# Editing a minibinder against a bacterial DUF86 protein

The target is a bacterial DUF86 domain-containing protein, possibly just one domain of it, and the binder is an 84-residue helical miniprotein.

Target sequence: MLPEARDAAHLWDMIEAARRIQKYTERLTLDRYLKDDMVQSAVERRLEILGEAARRVSDPFKRSHPEIPRQKIIAQRNVLAHE

Starting binder: MKSQEEQIRELIEELEEAIREMAESGEPPDSPAYRHASNFLAAARVVLAELRRRGRIEEEAFRAFYRAGLRALIYWRALQRARQ

This is the structural model for those sequences.
């Protein structure tokens, strides 16, 4: 499987886990959640799946860097273009 | 109106703050609260990377992820208070 396809599959697994968490909790009050150990266990399991999927995403994908300010990039290009 | 990237950056800040608070209070890194917040933070950083690569995530998928993150923060903070 190509690296990009593996990363896409892991991203899918992350999103699916998040969908499950949302589905399990969307109609619960906080008090009911704290009393429902079955829902708590289901949510905790999905969080583990979500974290595992995130850790499996490739390093090049993760190294798509911390945000570079677009203003700085654009300003540097404009200076070069005018030179 | 906040963009998807703005919303994810805010979620990441909230998760980092929650983890910082846990670390400062002496919460063990292998505790369930710390571990689960760390799991979601790792995932949120992957979502941010995807947004920067593609500009956008399909709306239903993004909303499901974002709302799950907000709920996790609320529930984890409530569980911490209940143990105190």
């Amino acid at each position: 499987m190509l690296p990009e396809a593996r990363d896409a599959a892991h991203l899918w697994d992350m999103i699916e886990a998040a969908r499950r968490i949302q589905k399990y909790t969307e109609r619960l009050t906080l008090d009911r959640y704290l009393k429902d150990d079955m829902v708590q266990s289901a949510v905790e399991r999905r969080l583990e799946i979500l974290g595992e999927a995130a850790r499996r995403v490739s390093d090049p994908f993760k190294r798509s860097h911390p945000e570079i300010p677009r203003q700085k990039i654009i300003a540097q290009r404009n200076v070069l273009a005018h030179e | 109106m906040k963009s998807q990237e703005e919303q994810i950056r805010e979620l990441i800040e909230e998760l980092e703050e929650a983890i910082r608070e846990m670390a400062e209070s002496g919460e063990p890194p292998d505790s369930p609260a710390y571990r689960h917040a760390s799991n979601f933070l790792a995932a949120a950083r992957v979502v941010l990377a995807e947004l920067r690569r593609r500009g956008r995530i399909e709306e239903e998928a993004f909303r499901a992820f974002y709302r799950a993150g907000l709920r996790a923060l609320i529930y984890w903070r409530a569980l911490q208070r209940a143990r105190q």

The target's site is mostly helical. It combines nonpolar residues, including M14, I15, A18, I21, L30, L47, L50 and F61, with charged ones such as R19, E48 and R55. The binder meets it with helices 2 and 3. All structures and binding changes here are computational predictions, not observations.

Edits always refer to the binder. Each candidate is built from the current lead, initially the starting binder, and compared with it.

## 1. A64T

The A64T variant is predicted to bind far worse and is set aside. Threonine, like alanine, touches target R19 from helix 3, but the pose shifts. Binder E60 loses its salt bridge to R19, and binder H36 and F65 lose packing against target E48 and A18, respectively. Binder A61 newly reaches target I15. The cost may lie in this rearrangement more than in threonine itself.

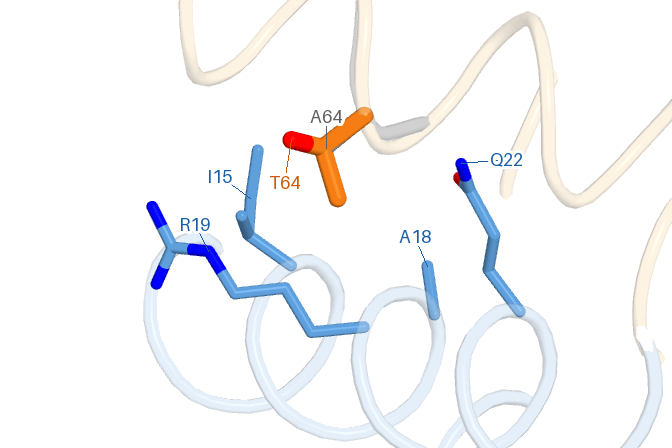
A64T near target I15, A18, R19 and Q22, with the old binder laid onto the new pose (old side chain gray, new orange, target residues blue). In every panel, a dashed line is a polar contact in that particular model; the text counts only contacts that most of the models share.

## 2. E5N and L79R

With E5N and L79R, the binder outperforms the current lead in the model and replaces it. Position 5, in helix 1, has no steady target contact before or after. In helix 3, arginine gives up the leucine's contact with target L34, while binder H36 gains a hydrogen bond to target E48. That bond may help, as may a more positive charge near acidic target residues, but neither edit can be credited alone.

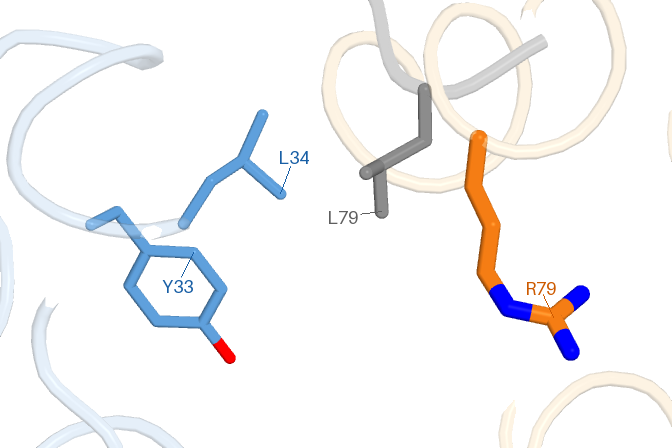
L79R near target Y33 and L34.

## 3. F65L

The F65L variant, built from the new lead, is expected to be a far weaker binder and is dropped. Phenylalanine in helix 3 spans target I15 and A18, whereas leucine reaches only A18. Some contacts appear elsewhere, but others go, including the hydrogen bond from binder H36 to target E48. The smaller side chain probably underfills this nonpolar patch.

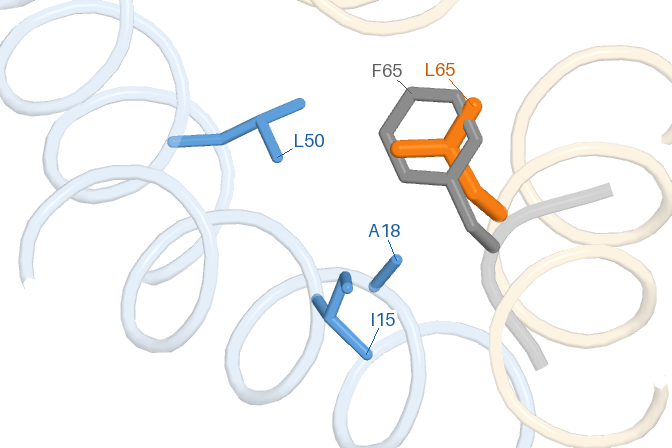
F65L near target I15, A18 and L50.

## 4. Y75I

The Y75I variant is predicted to bind better and becomes the current lead. The helix 3 tyrosine lies against target L30, Y33 and L34, and isoleucine keeps only Y33. However, binder I74 now meets target L30 and binder W76 meets target L47, although binder R67 leaves target Q22. A compact side chain may let its neighbours settle more closely.

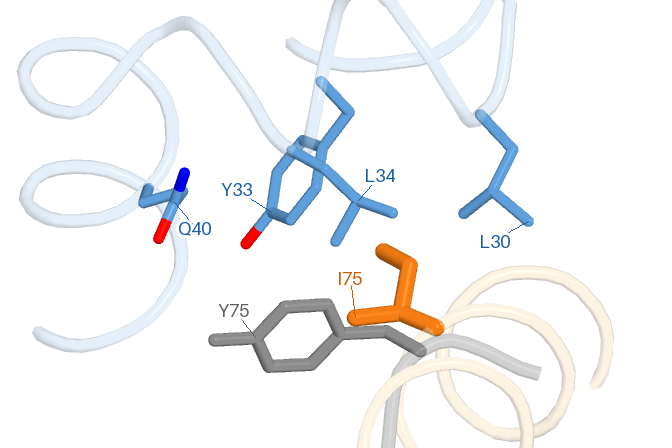
Y75I near target L30, Y33, L34 and Q40.

## 5. I57M

With I57M, the binder's computed binding surpasses the current lead's, so the edit is carried forward. Isoleucine, in the loop between helices 2 and 3, has no lasting target contact, but methionine reaches target I15. Its longer, flexible chain plausibly extends the nonpolar contact that binder F65 makes there.

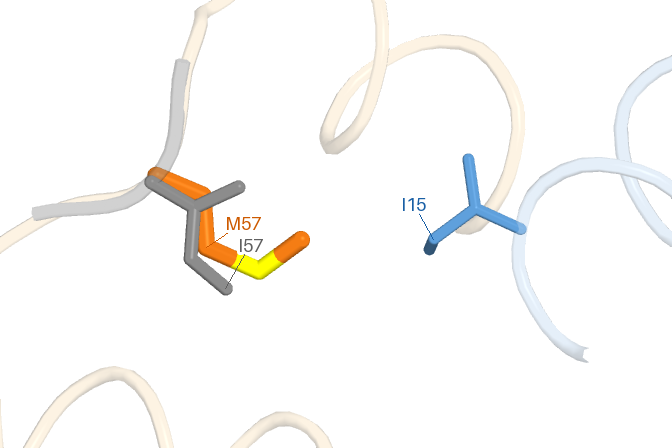
I57M near target I15.

## 6. F40Y

The F40Y variant is predicted to be neither stronger nor weaker, so the lead stands. Either ring rests against target L47 and L50 from helix 2. The added hydroxyl seems tolerated but finds no evident use.

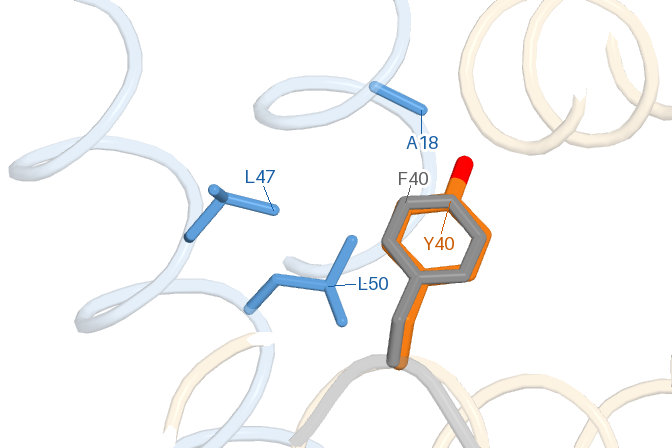
F40Y near target A18, L47 and L50.

## 7. A64T

On this lead, A64T is expected to leave binding about equal and is not kept. Threonine retains target R19 and adds target A18, without the pose shift seen in candidate 1. Its effect apparently depends on the surrounding sequence, though it helps in neither setting.

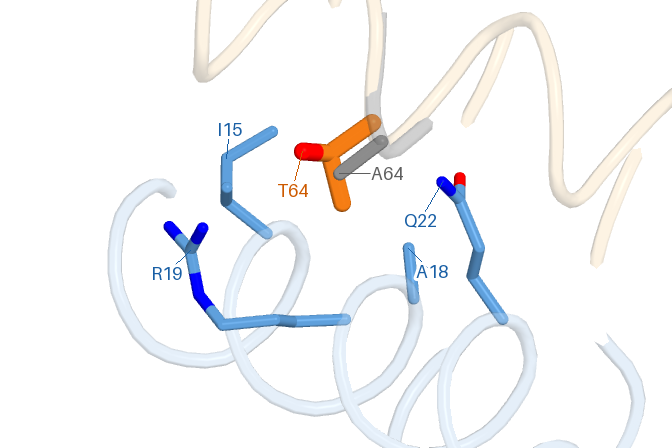
A64T near target I15, A18, R19 and Q22.

## 8. A33S and A42L

With A33S and A42L, both in helix 2, modelled binding resembles the current lead's, and neither edit is retained. Position 33 stays clear of the target. Alanine at 42 only grazes target A54, while leucine lies against A54 and R55. Binder R79 also gains a salt bridge to target E44, yet these additions bring no net benefit.

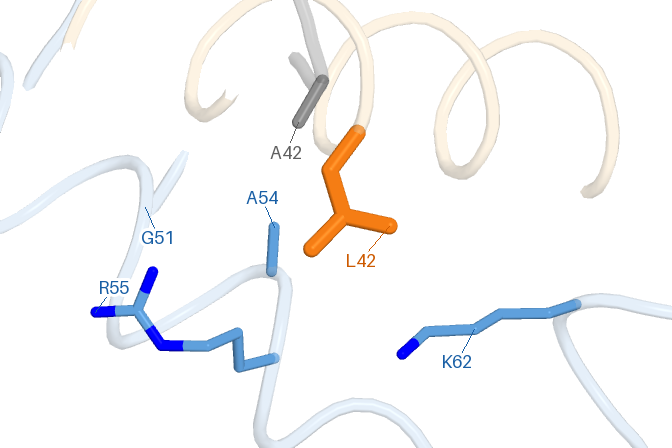
A42L near target G51, A54, R55 and K62.

## 9. F40I and A43W

The variant carrying F40I and A43W is a far weaker binder by prediction and is discarded. In the lead, these helix 2 positions cover target L47 and L50 (F40) and target M14 and L50 (A43). The variant cannot be placed reliably, so its contacts are unknown. Tryptophan may crowd a space suited to alanine, or isoleucine may poorly replace the ring; the pair cannot separate these explanations.

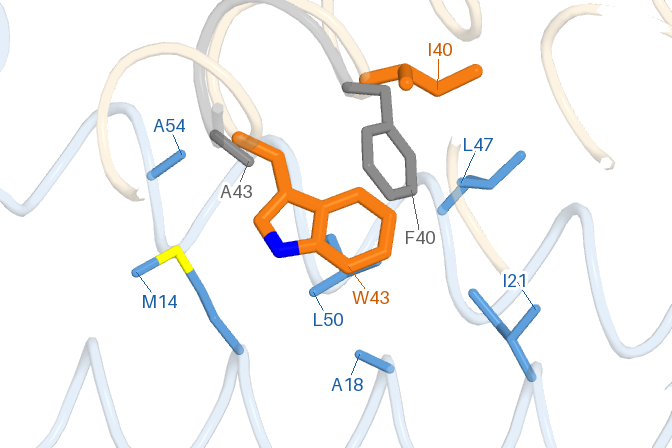
F40I and A43W near target M14, A18, I21, L47, L50 and A54.

## 10. A42I and R52D

Together, A42I and R52D give about the same predicted binding, leaving the lead in place. Isoleucine firms up the contact with target A54. Further along helix 2, arginine only brushes target S64 and P66, and aspartate has no steady partner. Binder N39 loses its hydrogen bond to the backbone of target L47. Small gains and losses may cancel.

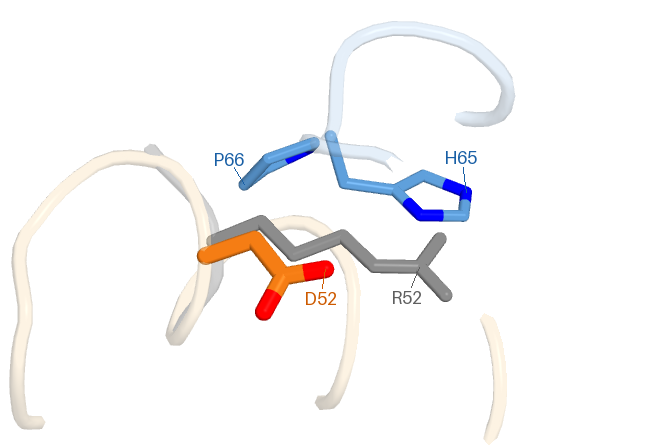
R52D near target H65 and P66, with the old binder laid onto the new pose.

## 11. R63Q

With R63Q, the binder is computed to perform like the current lead, which stays. Neither side chain at this helix 3 position engages the target steadily, so the lost charge probably matters little.

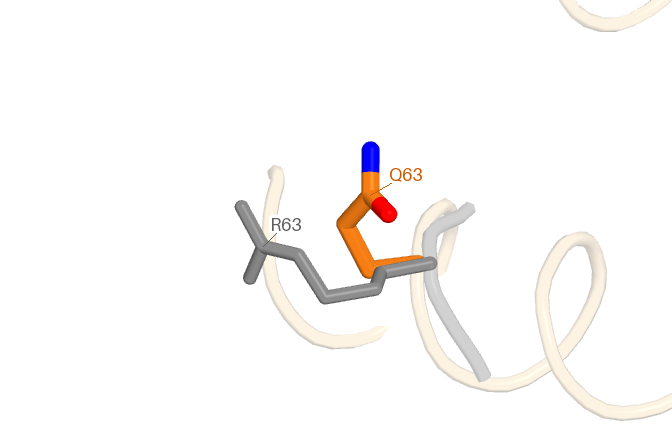
R63Q, with no target residue close enough to draw.

## 12. R71I

The R71I variant is expected to bind neither more nor less strongly and is not adopted. From helix 3, arginine hydrogen-bonds to the backbone of target T25 and touches T25 and E26. Isoleucine cannot make that bond and instead meets target Q22 and T25. Binder N39 also loses its backbone bond to target L47, while binder A61 gains target I15. New packing may offset the lost polar contacts.

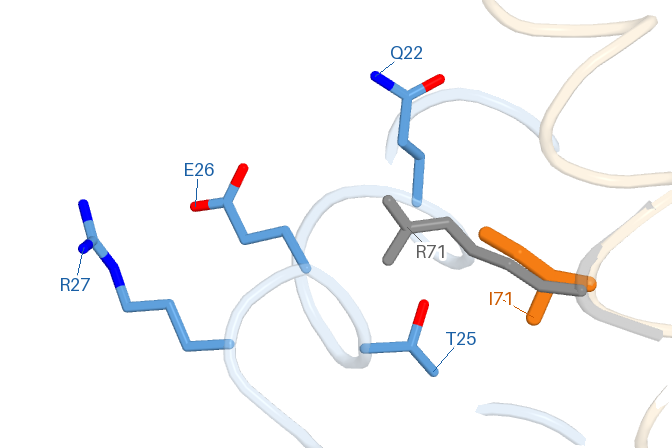
R71I near target Q22, T25, E26 and R27.

## 13. A42L

Alone, A42L is predicted to bind about equally, and the lead is unchanged. Leucine again turns a glancing contact with target A54 into packing against A54 and R55. With candidates 8 and 10, this suggests that position 42 accepts bulk without rewarding it.

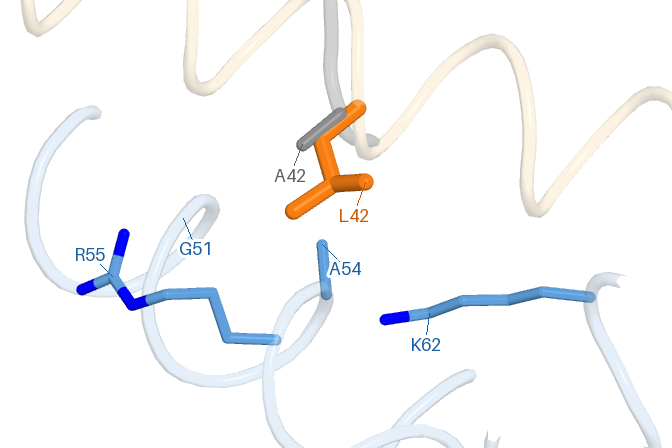
A42L near target G51, A54, R55 and K62.

## 14. R53A and A68G

With R53A and A68G, the binder underperforms the current lead in the model and is not pursued. In helix 2, alanine loses the arginine's contacts with target F61 and S64. In helix 3, glycine only skims target A18, I21 and Q22, where alanine sat against A18 and I21. Despite gains elsewhere, binder E50, F65 and I74 also lose packing. Both edits remove side-chain surface, and glycine tends to destabilize helices, so either could be responsible.

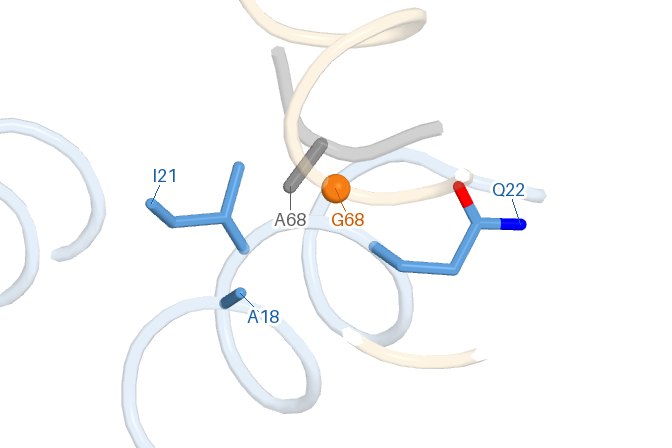
A68G near target A18, I21 and Q22.

## 15. E21L

The E21L variant is neither stronger nor weaker in predicted binding, so it is passed over. This helix 1 position makes no steady target contact with either residue, leaving leucine's greasy surface without a target partner.

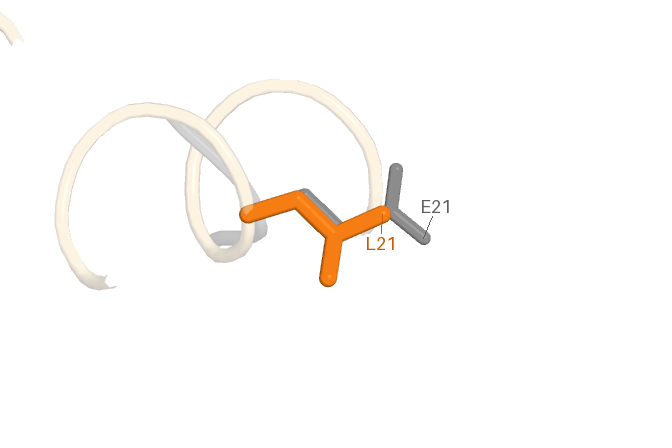
E21L, with no target residue close enough to draw.

## 16. E50L

The E50L variant is expected to bind about as well as the current lead, which remains. The helix 2 glutamate touches target L11 and F61, and leucine keeps only F61. Leucine may suit these nonpolar neighbours chemically, but it covers less of them.

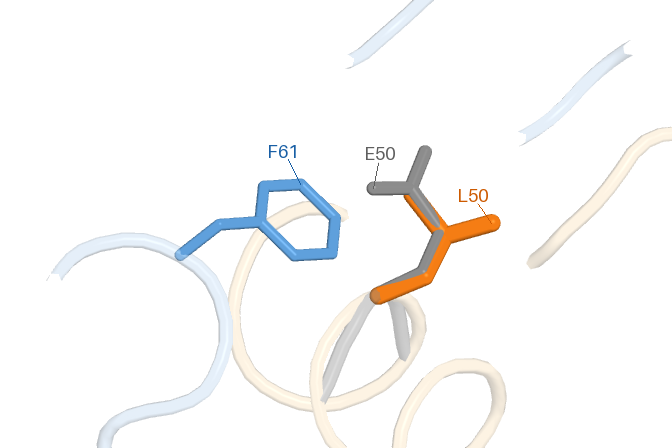
E50L near target F61, with the old binder laid onto the new pose.

## 17. H36Y

With H36Y, modelled binding falls below the current lead's, so histidine stays. Both rings lie against target E44, L47 and E48 from helix 2, but only histidine hydrogen-bonds to E48. Tyrosine's more distant hydroxyl is probably ill placed to replace that bond.

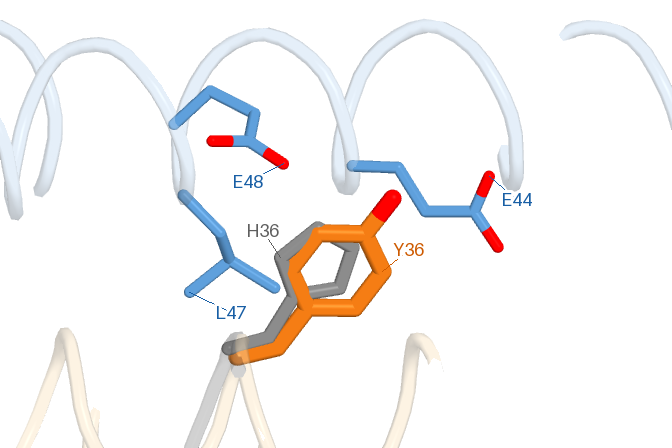
H36Y near target E44, L47 and E48.

## 18. R52M

The R52M variant is predicted to be neither stronger nor weaker and is not kept. Methionine trades arginine's faint contact with target S64 and P66 for packing against target H65. As candidate 10 also suggests, this edge position seems to contribute little.

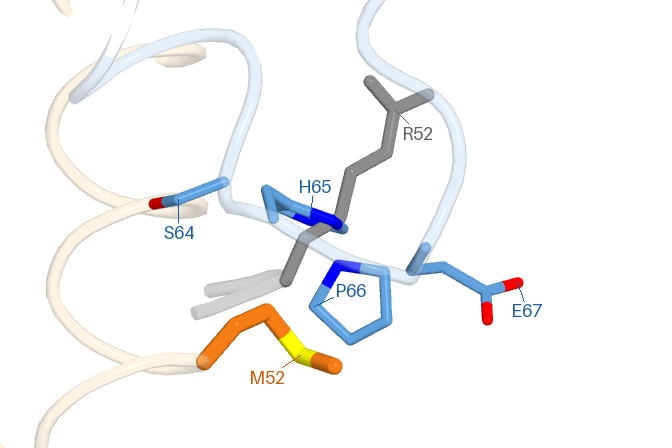
R52M near target S64, H65, P66 and E67.

## The final design

The best design is candidate 5, carrying E5N, I57M, Y75I and L79R. It is predicted to bind far better than the starting binder, with a confidently modelled interface.

Final binder: MKSQNEQIRELIEELEEAIREMAESGEPPDSPAYRHASNFLAAARVVLAELRRRGRMEEEAFRAFYRAGLRALIIWRARQRARQ

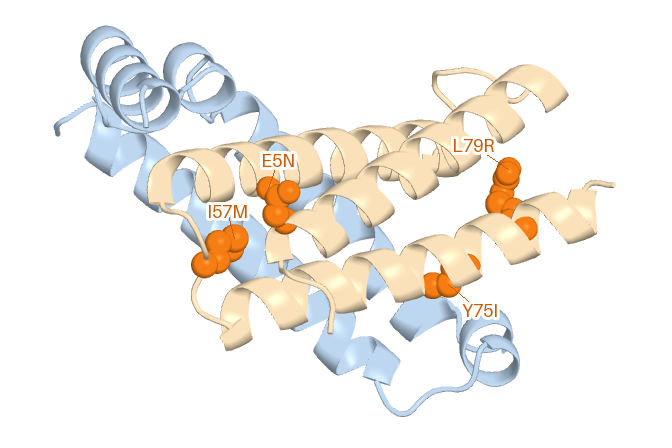
The final complex, with the target pale blue, the binder pale orange and side chains that differ from the start as orange spheres.

## What this target wants

The predictions favor well-fitted nonpolar side chains. Binder F65 and the flexible M57 cover target I15, an aromatic ring at binder 40 covers target L47 and L50, and compact isoleucine at binder 75 meets target Y33. Alanine at binder 43 and 68 and the long R53 are worth keeping, although each was changed only in a pair.

Among polar contacts, the predictions favor binder H36 hydrogen-bonding to target E48. The final model also pairs binder R35 with target E48, N39 with target R55 and E60 with target R19, and sets binder V46 against target M14, A54, V57 and F61. None of these four binder positions was edited.

The predictions argue against leucine at binder 65, tyrosine at 36, and the pairs F40I with A43W and R53A with A68G. Threonine at binder 64 is neutral at best. The substitutions tried at binder 21, 33, 42, 50, 52, 63 and 71 bring no predicted gain, even where they add contacts.